# Reviewing a minibinder against a Rhodobacter HTH domain protein

The site on the DNA-binding HTH domain-containing protein of *Candidatus* Rhodobacter lobularis posed a mixed chemical problem. A binder had to cover aromatic and aliphatic groups spread over loops, strands and helices, while accommodating polar backbone and charged side chains that are costly to pull away from water.

Target sequence: MRIEFSIMNNRDEIAGLITALDKMAPAGMALGLHIAFTAPRFMIQTYPRKWLEIYNAKGLLYHDPVVQWGFQNNGTIRWRELAEDDPKDVMGQASRFGMTHGVMVALSSSNIRSFGGFARSDRDFLDVEIDELESIVNQLHHATEHMSDEDIQALRDMSDRLTRG

Starting 80-residue minibinder: MTEVQKRAKEFVKIFEESGEPYKKALEEFIDLVIDVIEEEGLKDLEYNPSPEQLRERIKEFAPWYILFLIWYVKKIEEQE

The two are predicted to dock like this:
């Protein structure tokens, strides 16, 4: 009972952080958590499903300048600052699905990386909003350090419910 | 250059030319990823998954493992 209560409290904290990110990114997000060398331990993805299908089918991950920046840098950058390095026009394709303004947030702790993109259609992000996104991603990175695969699955289900489309 | 490294360079070359070779030979792709991880002594996860769990993870995150192979090959080529 105590162990389960402790796990549920941690899940509630993580769910609250994800909910906060979701509210700040009305067009969706994709956040890879705990990337050592290859793949994130898990992803939170709420971007439109049709965009995700296109993104995967065209292999856009391998040409996405925002993802490249996230692997090589810490901090934040607005997507428009990377527009000159987008040979496959990933950002232009994404904009047709409402992802017209975005921010990448990336961090590294003990050689483990977490990074993700956050999108909206109505306007670009304010500096204070970017600072808050970075703070929440940092909290989420640390809150998820010790989650079991079962706990991660519960959060994947939440992410699926938040996915646009 | 090792045989695993040669396999990785060939995979990336074909992938860049055609885009989806792994879908026709998924098990060969998974075997390659595992062989690279083992040769480089990488700890990809914080826990010790079973062989079956690792194969399922590679399937689930295939685009990320392809990206990893692309970076791996670039590293090899920079050292040549």
């Amino acid at each position: 009972m105590r162990i389960e209560f402790s796990i549920m409290n941690n899940r509630d904290e993580i769910a609250g952080l994800i909910t906060a990110l979701d509210k700040m990114a009305p067009a969706g997000m994709a956040l890879g958590l705990h990337i050592a060398f290859t793949a994130p331990r898990f992803m939170i993805q709420t971007y439109p499903r049709k965009w995700l299908e296109i993104y995967n089918a065209k292999g856009l991950l391998y040409h996405d300048p925002v993802v490249q920046w996230g692997f090589q840098n810490n901090g934040t950058i607005r997507w428009r600052e990377l527009a000159e390095d987008d040979p496959k026009d990933v950002m232009g394709q994404a904009s047709r699905f409402g992802m017209t303004h975005g921010v990448m947030v990336a961090l590294s702790s003990s050689n483990i990386r977490s990074f993700g993109g956050f999108a909206r259609s109505d306007r670009d992000f304010l500096d204070v909003e970017i600072d808050e996104l970075e703070s929440i991603v940092n909290q989420l990175h640390h809150a998820t350090e010790h989650m079991s695969d079962e706990d991660i699955q519960a959060l994947r289900d939440m992410s699926d419910r938040l996915t646009r489309g | 250059m090792t045989e695993v490294q040669k396999r990785a360079k060939e995979f990336v070359k074909i992938f860049e030319e055609s885009g989806e070779p792994y879908k026709k030979a998924l098990e060969e792709f998974i075997d390659l990823v595992i062989d690279v991880i083992e040769e480089e002594g990488l700890k990809d996860l914080e826990y010790n998954p079973s062989p079956e769990q690792l194969r399922e993870r590679i399937k689930e995150f295939a685009p990320w493992y392809i990206l990893f192979l692309i970076w791996y090959v670039k590293k090899i080529e920079e050292q040549e």

All structures and outcomes here were predicted by computer, and none was measured in an assay. Each round made swaps in the template, meaning the best binder up to that point.

## Target Tyr62 and the Phe37–Pro40 loop

Round 1 tried Phe15→Lys + Ile70→Val, at two binder positions that rested against target Tyr62. The variant scored about level with the template, which was kept. Lys15 only grazed the tyrosine and Val70 had no lasting contact, suggesting that neither original contact was essential in the starting design.

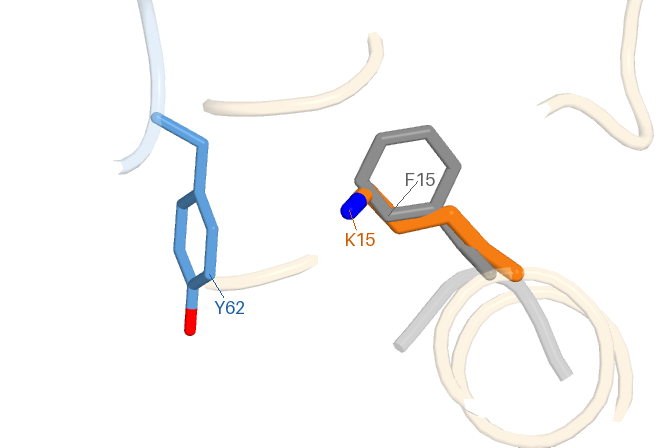
Phe15→Lys beside target Tyr62, with the old side chain in gray, the new one in orange and the target in blue. Only one of the repeated predictions is pictured each time, with dashes for its possible hydrogen bonds; the description keeps to bonds found in a majority of the models.

Round 2 combined Lys43→Phe + Phe61→Gln + Tyr65→Gln. Along the target loop, Lys43 had brushed Phe37, Phe61 had covered Ala39 and Pro40, and Tyr65 had met Thr38 and Ala39. The set was predicted to impair binding. No reliable pose emerged, so lost aromatic cover over the loop was only a plausible cause.

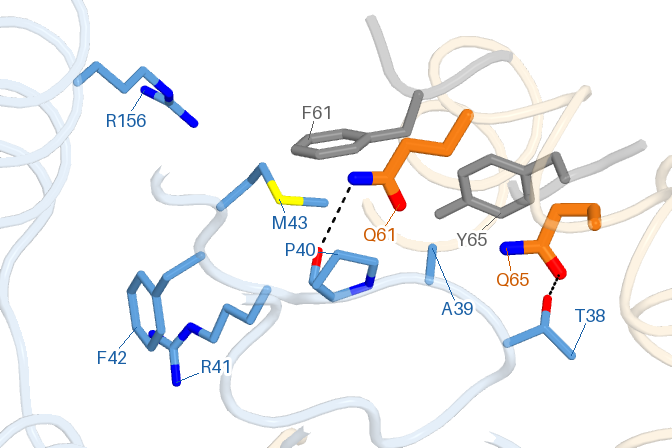
Phe61→Gln + Tyr65→Gln with target Thr38 through Met43 and Arg156.

In round 3, Lys43→Pro + Ile70→Leu altered the light touch on target Phe37 and a contact with target Tyr62. This design scored far below the template and could not be placed with confidence. Since position 70 had tolerated valine, the likelier cause was proline, which lacks a backbone NH and may have distorted the binder's third helix.

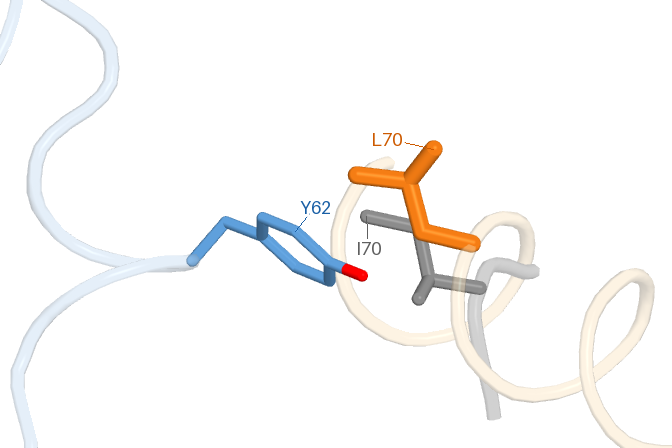
Ile70→Leu next to target Tyr62.

Leu42→Val + Tyr65→Ala + Phe68→Leu made up round 4. Leu42 had leaned on target Phe37, Tyr65 on target Thr38 and Ala39, and Phe68 on that same threonine. The swaps were expected to reduce affinity sharply. The pose was too uncertain to read, though shrinking all three side chains may have left the loop poorly covered.

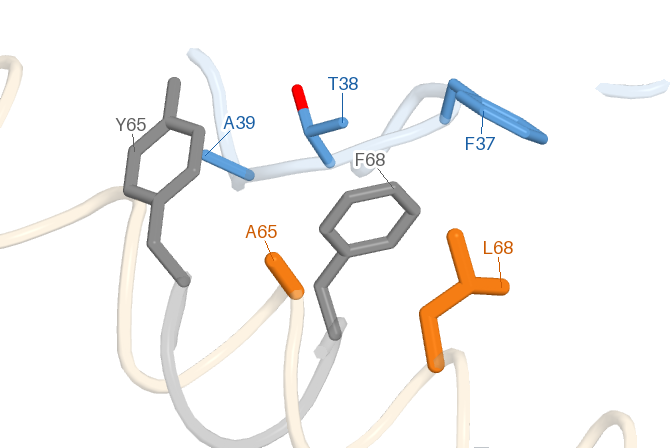
Tyr65→Ala + Phe68→Leu with target Phe37, Thr38 and Ala39.

## Target Asn56 through Tyr62

Round 5 introduced Glu20→Gln + Ile66→Met. Glu20, in a binder loop, had no regular partner, while Ile66, in the fourth helix, touched target Tyr62. The pair was predicted to improve binding greatly and became the template.

Gln20 hydrogen-bonded to the backbone of target Asn56 and Ala57, and Met66 stayed against Tyr62. Binder Tyr22 and the Pro63 backbone gained hydrogen bonds to that tyrosine, as did the Trp64 backbone to target Thr38. Glutamine can donate hydrogen bonds to carbonyls where glutamate cannot, and flexible methionine may have eased the fit, but their contributions were not separated.

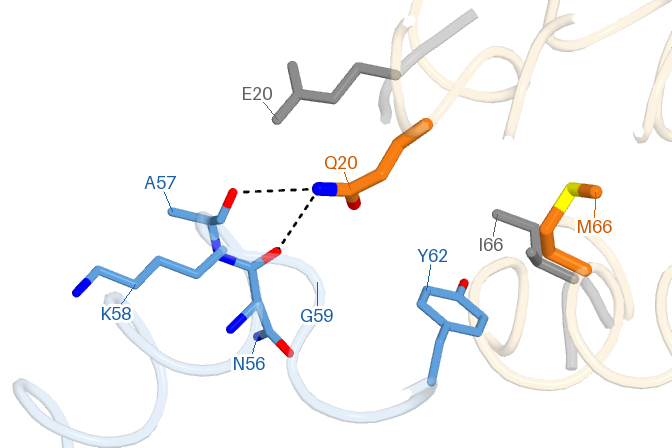
Glu20→Gln + Ile66→Met with target Asn56 through Gly59 and Tyr62.

## Around target Phe37

Round 6 tested Ala25→Tyr + Glu46→Ile. Ala25 had no persistent contact, whereas Glu46 hydrogen-bonded to target His34 and lay against it and target Ile112. The result scored above the template and replaced it. Tyr25 remained off the interface, but Ile46 and binder Leu45 settled on target Phe37, and binder Phe61 reached target Arg41. Nonpolar cover for Phe37 plausibly outweighed the lost hydrogen bond, although an indirect effect of Tyr25 remained possible.

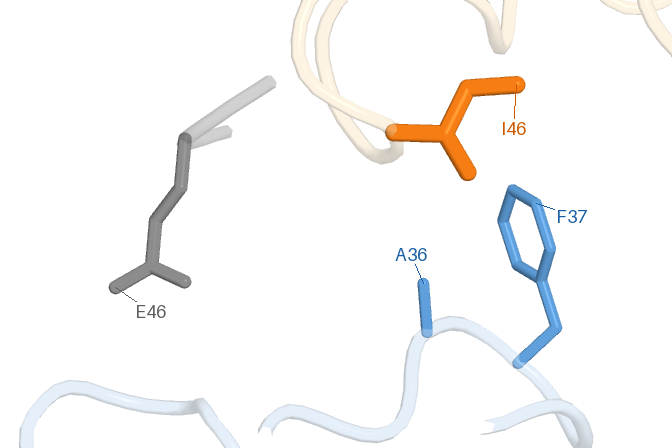
Glu46→Ile near target Ala36 and Phe37, with the old binder overlaid on the new pose.

Tyr22→Ile + Phe68→Val followed in round 7. Tyr22 had hydrogen-bonded to target Tyr62, while Phe68 touched target Phe37 and bonded through its backbone to target Thr38. The change was predicted to destabilize the complex. Val68 still contacted both loop residues, but Ile22 scarcely reached Tyr62, and binder Gln20 and Lys23 lost their respective bonds to target Ala57 and Asn56. Removing the tyrosine may have loosened this whole polar network.

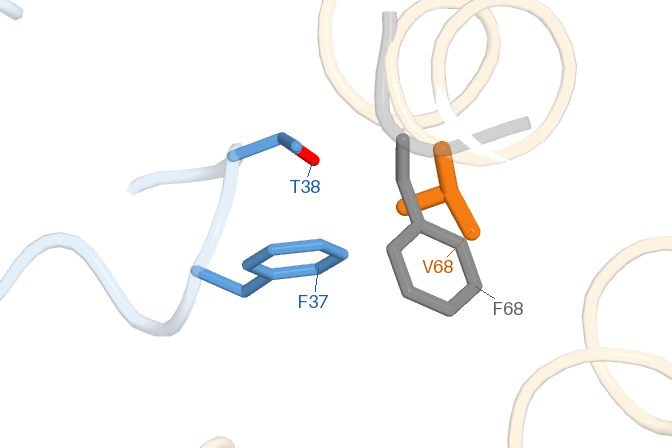
Phe68→Val beside target Phe37 and Thr38.

## The Tyr62 network and the charged residues

Round 8 made Phe15→Trp + Lys23→Tyr, where Phe15 had contacted target Tyr62 and Lys23 had bonded to the backbone of target Asn56. The pair was expected to reduce affinity. Trp15 stayed on Tyr62, but Tyr23 found no partner and binder Tyr22 lost its hydrogen bond. The larger rings apparently did not repay the missing polar contacts.

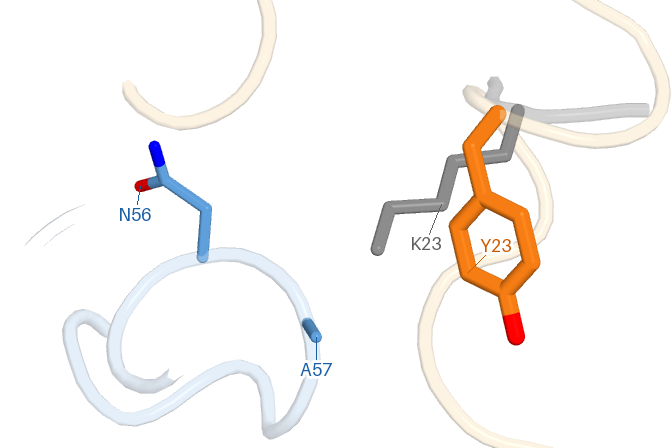
Lys23→Tyr with target Asn56 and Ala57.

Round 9 paired Phe15→His + Phe61→Ile, replacing one ring on target Tyr62 and another spanning target Pro40, Arg41, Phe42 and Met43. It scored far below the template. His15 still touched Tyr62, though the bond from binder Tyr22 disappeared again, and Ile61 reached only Pro40. A short, branched side chain probably could not cover the target strand as the flat ring had.

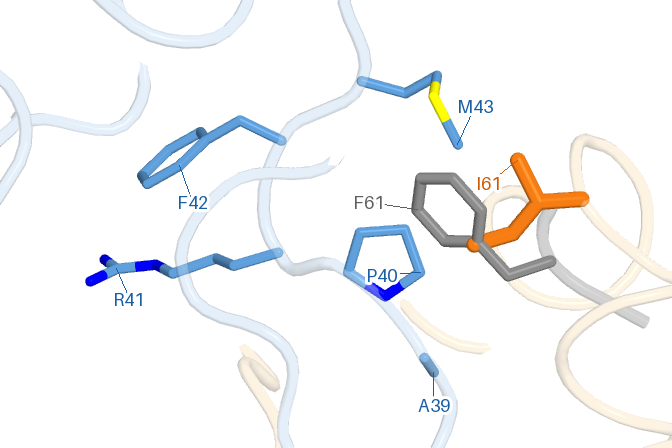
Phe61→Ile with target Ala39 through Met43.

In round 10, Phe15→Met + Gln53→Arg changed the same neighbor of target Tyr62 and a hydrogen-bond partner of target Asp149. These swaps were predicted to impair binding. Arg53 formed a salt bridge with Asp149 and Met15 kept its contact, yet binder Tyr22 and Lys23 lost their hydrogen bonds. The new ion pair seemingly gave back less than those losses cost.

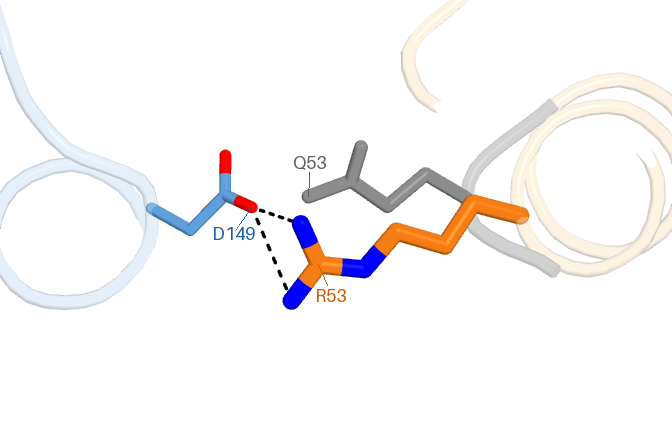
Gln53→Arg beside target Asp149.

Round 11 brought Glu60→Asp + Phe68→Lys. Glu60 had formed a salt bridge with target Arg156, and Phe68 had engaged target Phe37 and Thr38. A large reduction in affinity was expected. Asp60 hardly reached the arginine, and Lys68 touched Thr38 but not Phe37. Both a shortened acid and a charge beside a nonpolar patch could have contributed.

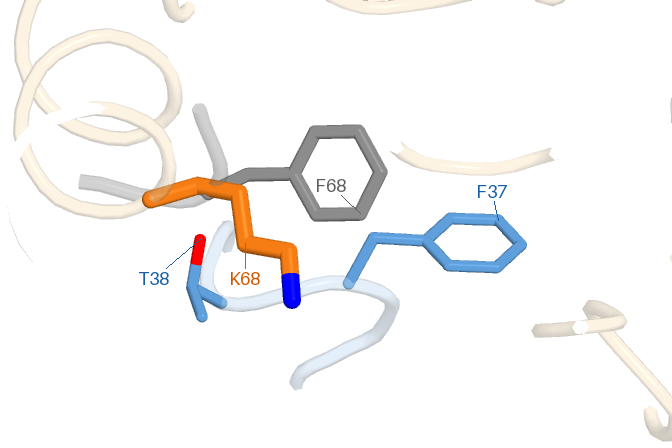
Phe68→Lys with target Phe37 and Thr38.

## The target loop and its hydrophobic neighbors

Round 12 applied Leu42→Trp + Leu45→Trp to two residues lying on target Phe37. The variant scored below the template. Both tryptophans kept that contact, and binder Ile46 added one with target Ile112, so the contacts did not explain the decline.

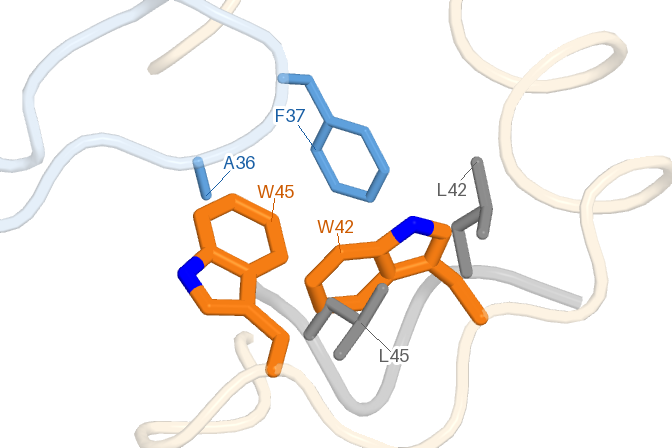
Leu42→Trp + Leu45→Trp near target Ala36 and Phe37.

Round 13 examined Trp64→Met + Leu67→Ser. Trp64 had nestled among target Thr38, Ala39, Pro40, Met43, Leu61, Val67, Phe71 and Phe115, and Leu67 against target Thr38, Leu61, Tyr62 and Phe71. The swaps were predicted to destabilize the complex severely. Met64 retained the backbone bond to Thr38 but otherwise met only Ala39 and Pro40, while Ser67 just skimmed Leu61 and Tyr62. Together they probably left a hydrophobic pocket underfilled.

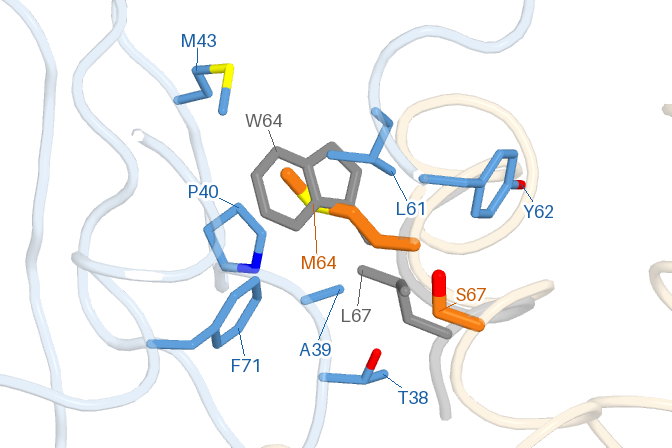
Trp64→Met + Leu67→Ser with target Thr38, Ala39, Pro40, Met43, Leu61, Tyr62 and Phe71.

## Around target Arg41

Round 14 combined Lys43→Leu + Tyr47→Gly + Trp71→Phe. Of the old residues, only Tyr47 had a consistent contact, with target Arg41. The set was expected to enhance affinity and was carried forward. Leu43 and Gly47 made no stable contact, but binder Phe71 met target Thr38, binder Ile37 returned to target Phe37, and binder Arg57 lay against Arg41. Trimming two bulky residues may have allowed closer seating, though no swap could be credited alone.

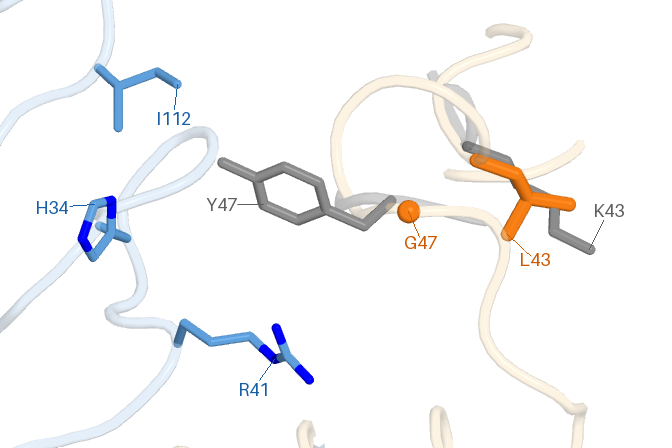
Lys43→Leu + Tyr47→Gly with target His34, Arg41 and Ile112.

Round 15 tried Phe15→Tyr + Lys23→Arg + Arg57→Leu. Phe15 had touched target Tyr62, Lys23 had bonded to target Asn56, and Arg57 had sat against the like charge of target Arg41. The design scored far below the template. Tyr15 bonded to the backbone of target Gly59, Arg23 only brushed target Ala57, and Leu57 stayed on Arg41. Binder Tyr22, Pro63 and Met66 all lost interactions with Tyr62, which likely outweighed any relief of charge repulsion.

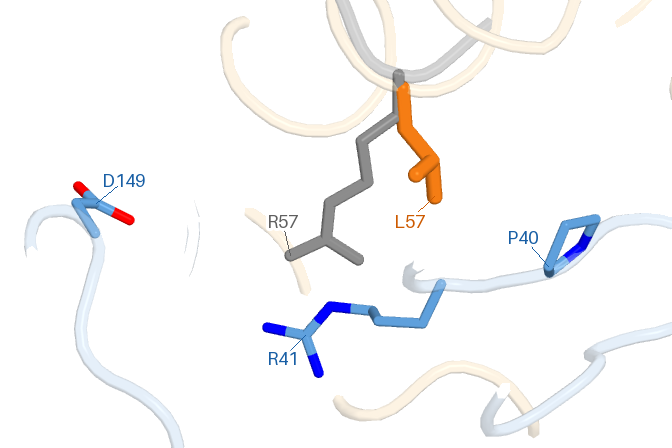
Arg57→Leu with target Pro40, Arg41 and Asp149.

## The whole interface

The best design came from round 14 and scored far above the start, with a confidently predicted interface. It carried Glu20→Gln + Ala25→Tyr + Lys43→Leu + Glu46→Ile + Tyr47→Gly + Ile66→Met + Trp71→Phe.

Final sequence: MTEVQKRAKEFVKIFEESGQPYKKYLEEFIDLVIDVIEEEGLLDLIGNPSPEQLRERIKEFAPWYMLFLIFYVKKIEEQE

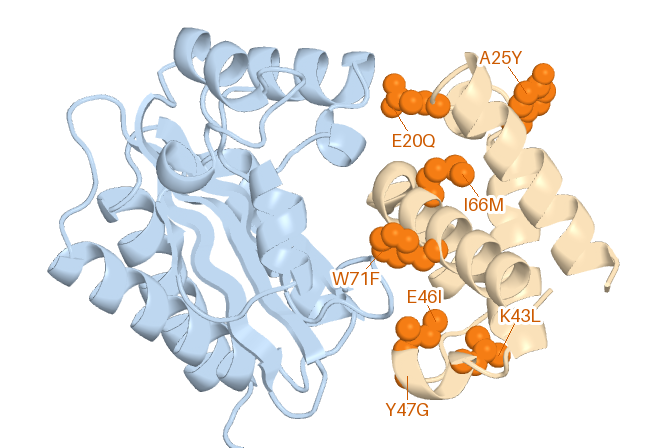
The final complex, with the target in pale blue, the binder in pale orange and side chains that differ from the start as orange spheres.

Because swaps always came in groups, preferences at single positions remained inferences. The predictions favored a large hydrophobic face on the binder's fourth helix: Trp64 and Leu67 in the pocket, Phe61 across the target strand, and Phe68 on the target loop. They also favored aliphatic residues at binder positions 37, 42, 45 and 46 around target Phe37. Polar support came from binder Gln20, Tyr22 and Lys23, bonding to target Asn56, Ala57 and Tyr62, and from Glu60, which was long enough to reach target Arg156.

The predictions argued against shrinking the hydrophobic anchors or making them polar, putting proline in the third helix, and placing tryptophans at both 42 and 45. They also favored keeping binder Phe15 once the network around target Tyr62 had formed, since every later variant that replaced it lost the Tyr22 hydrogen bond and scored lower.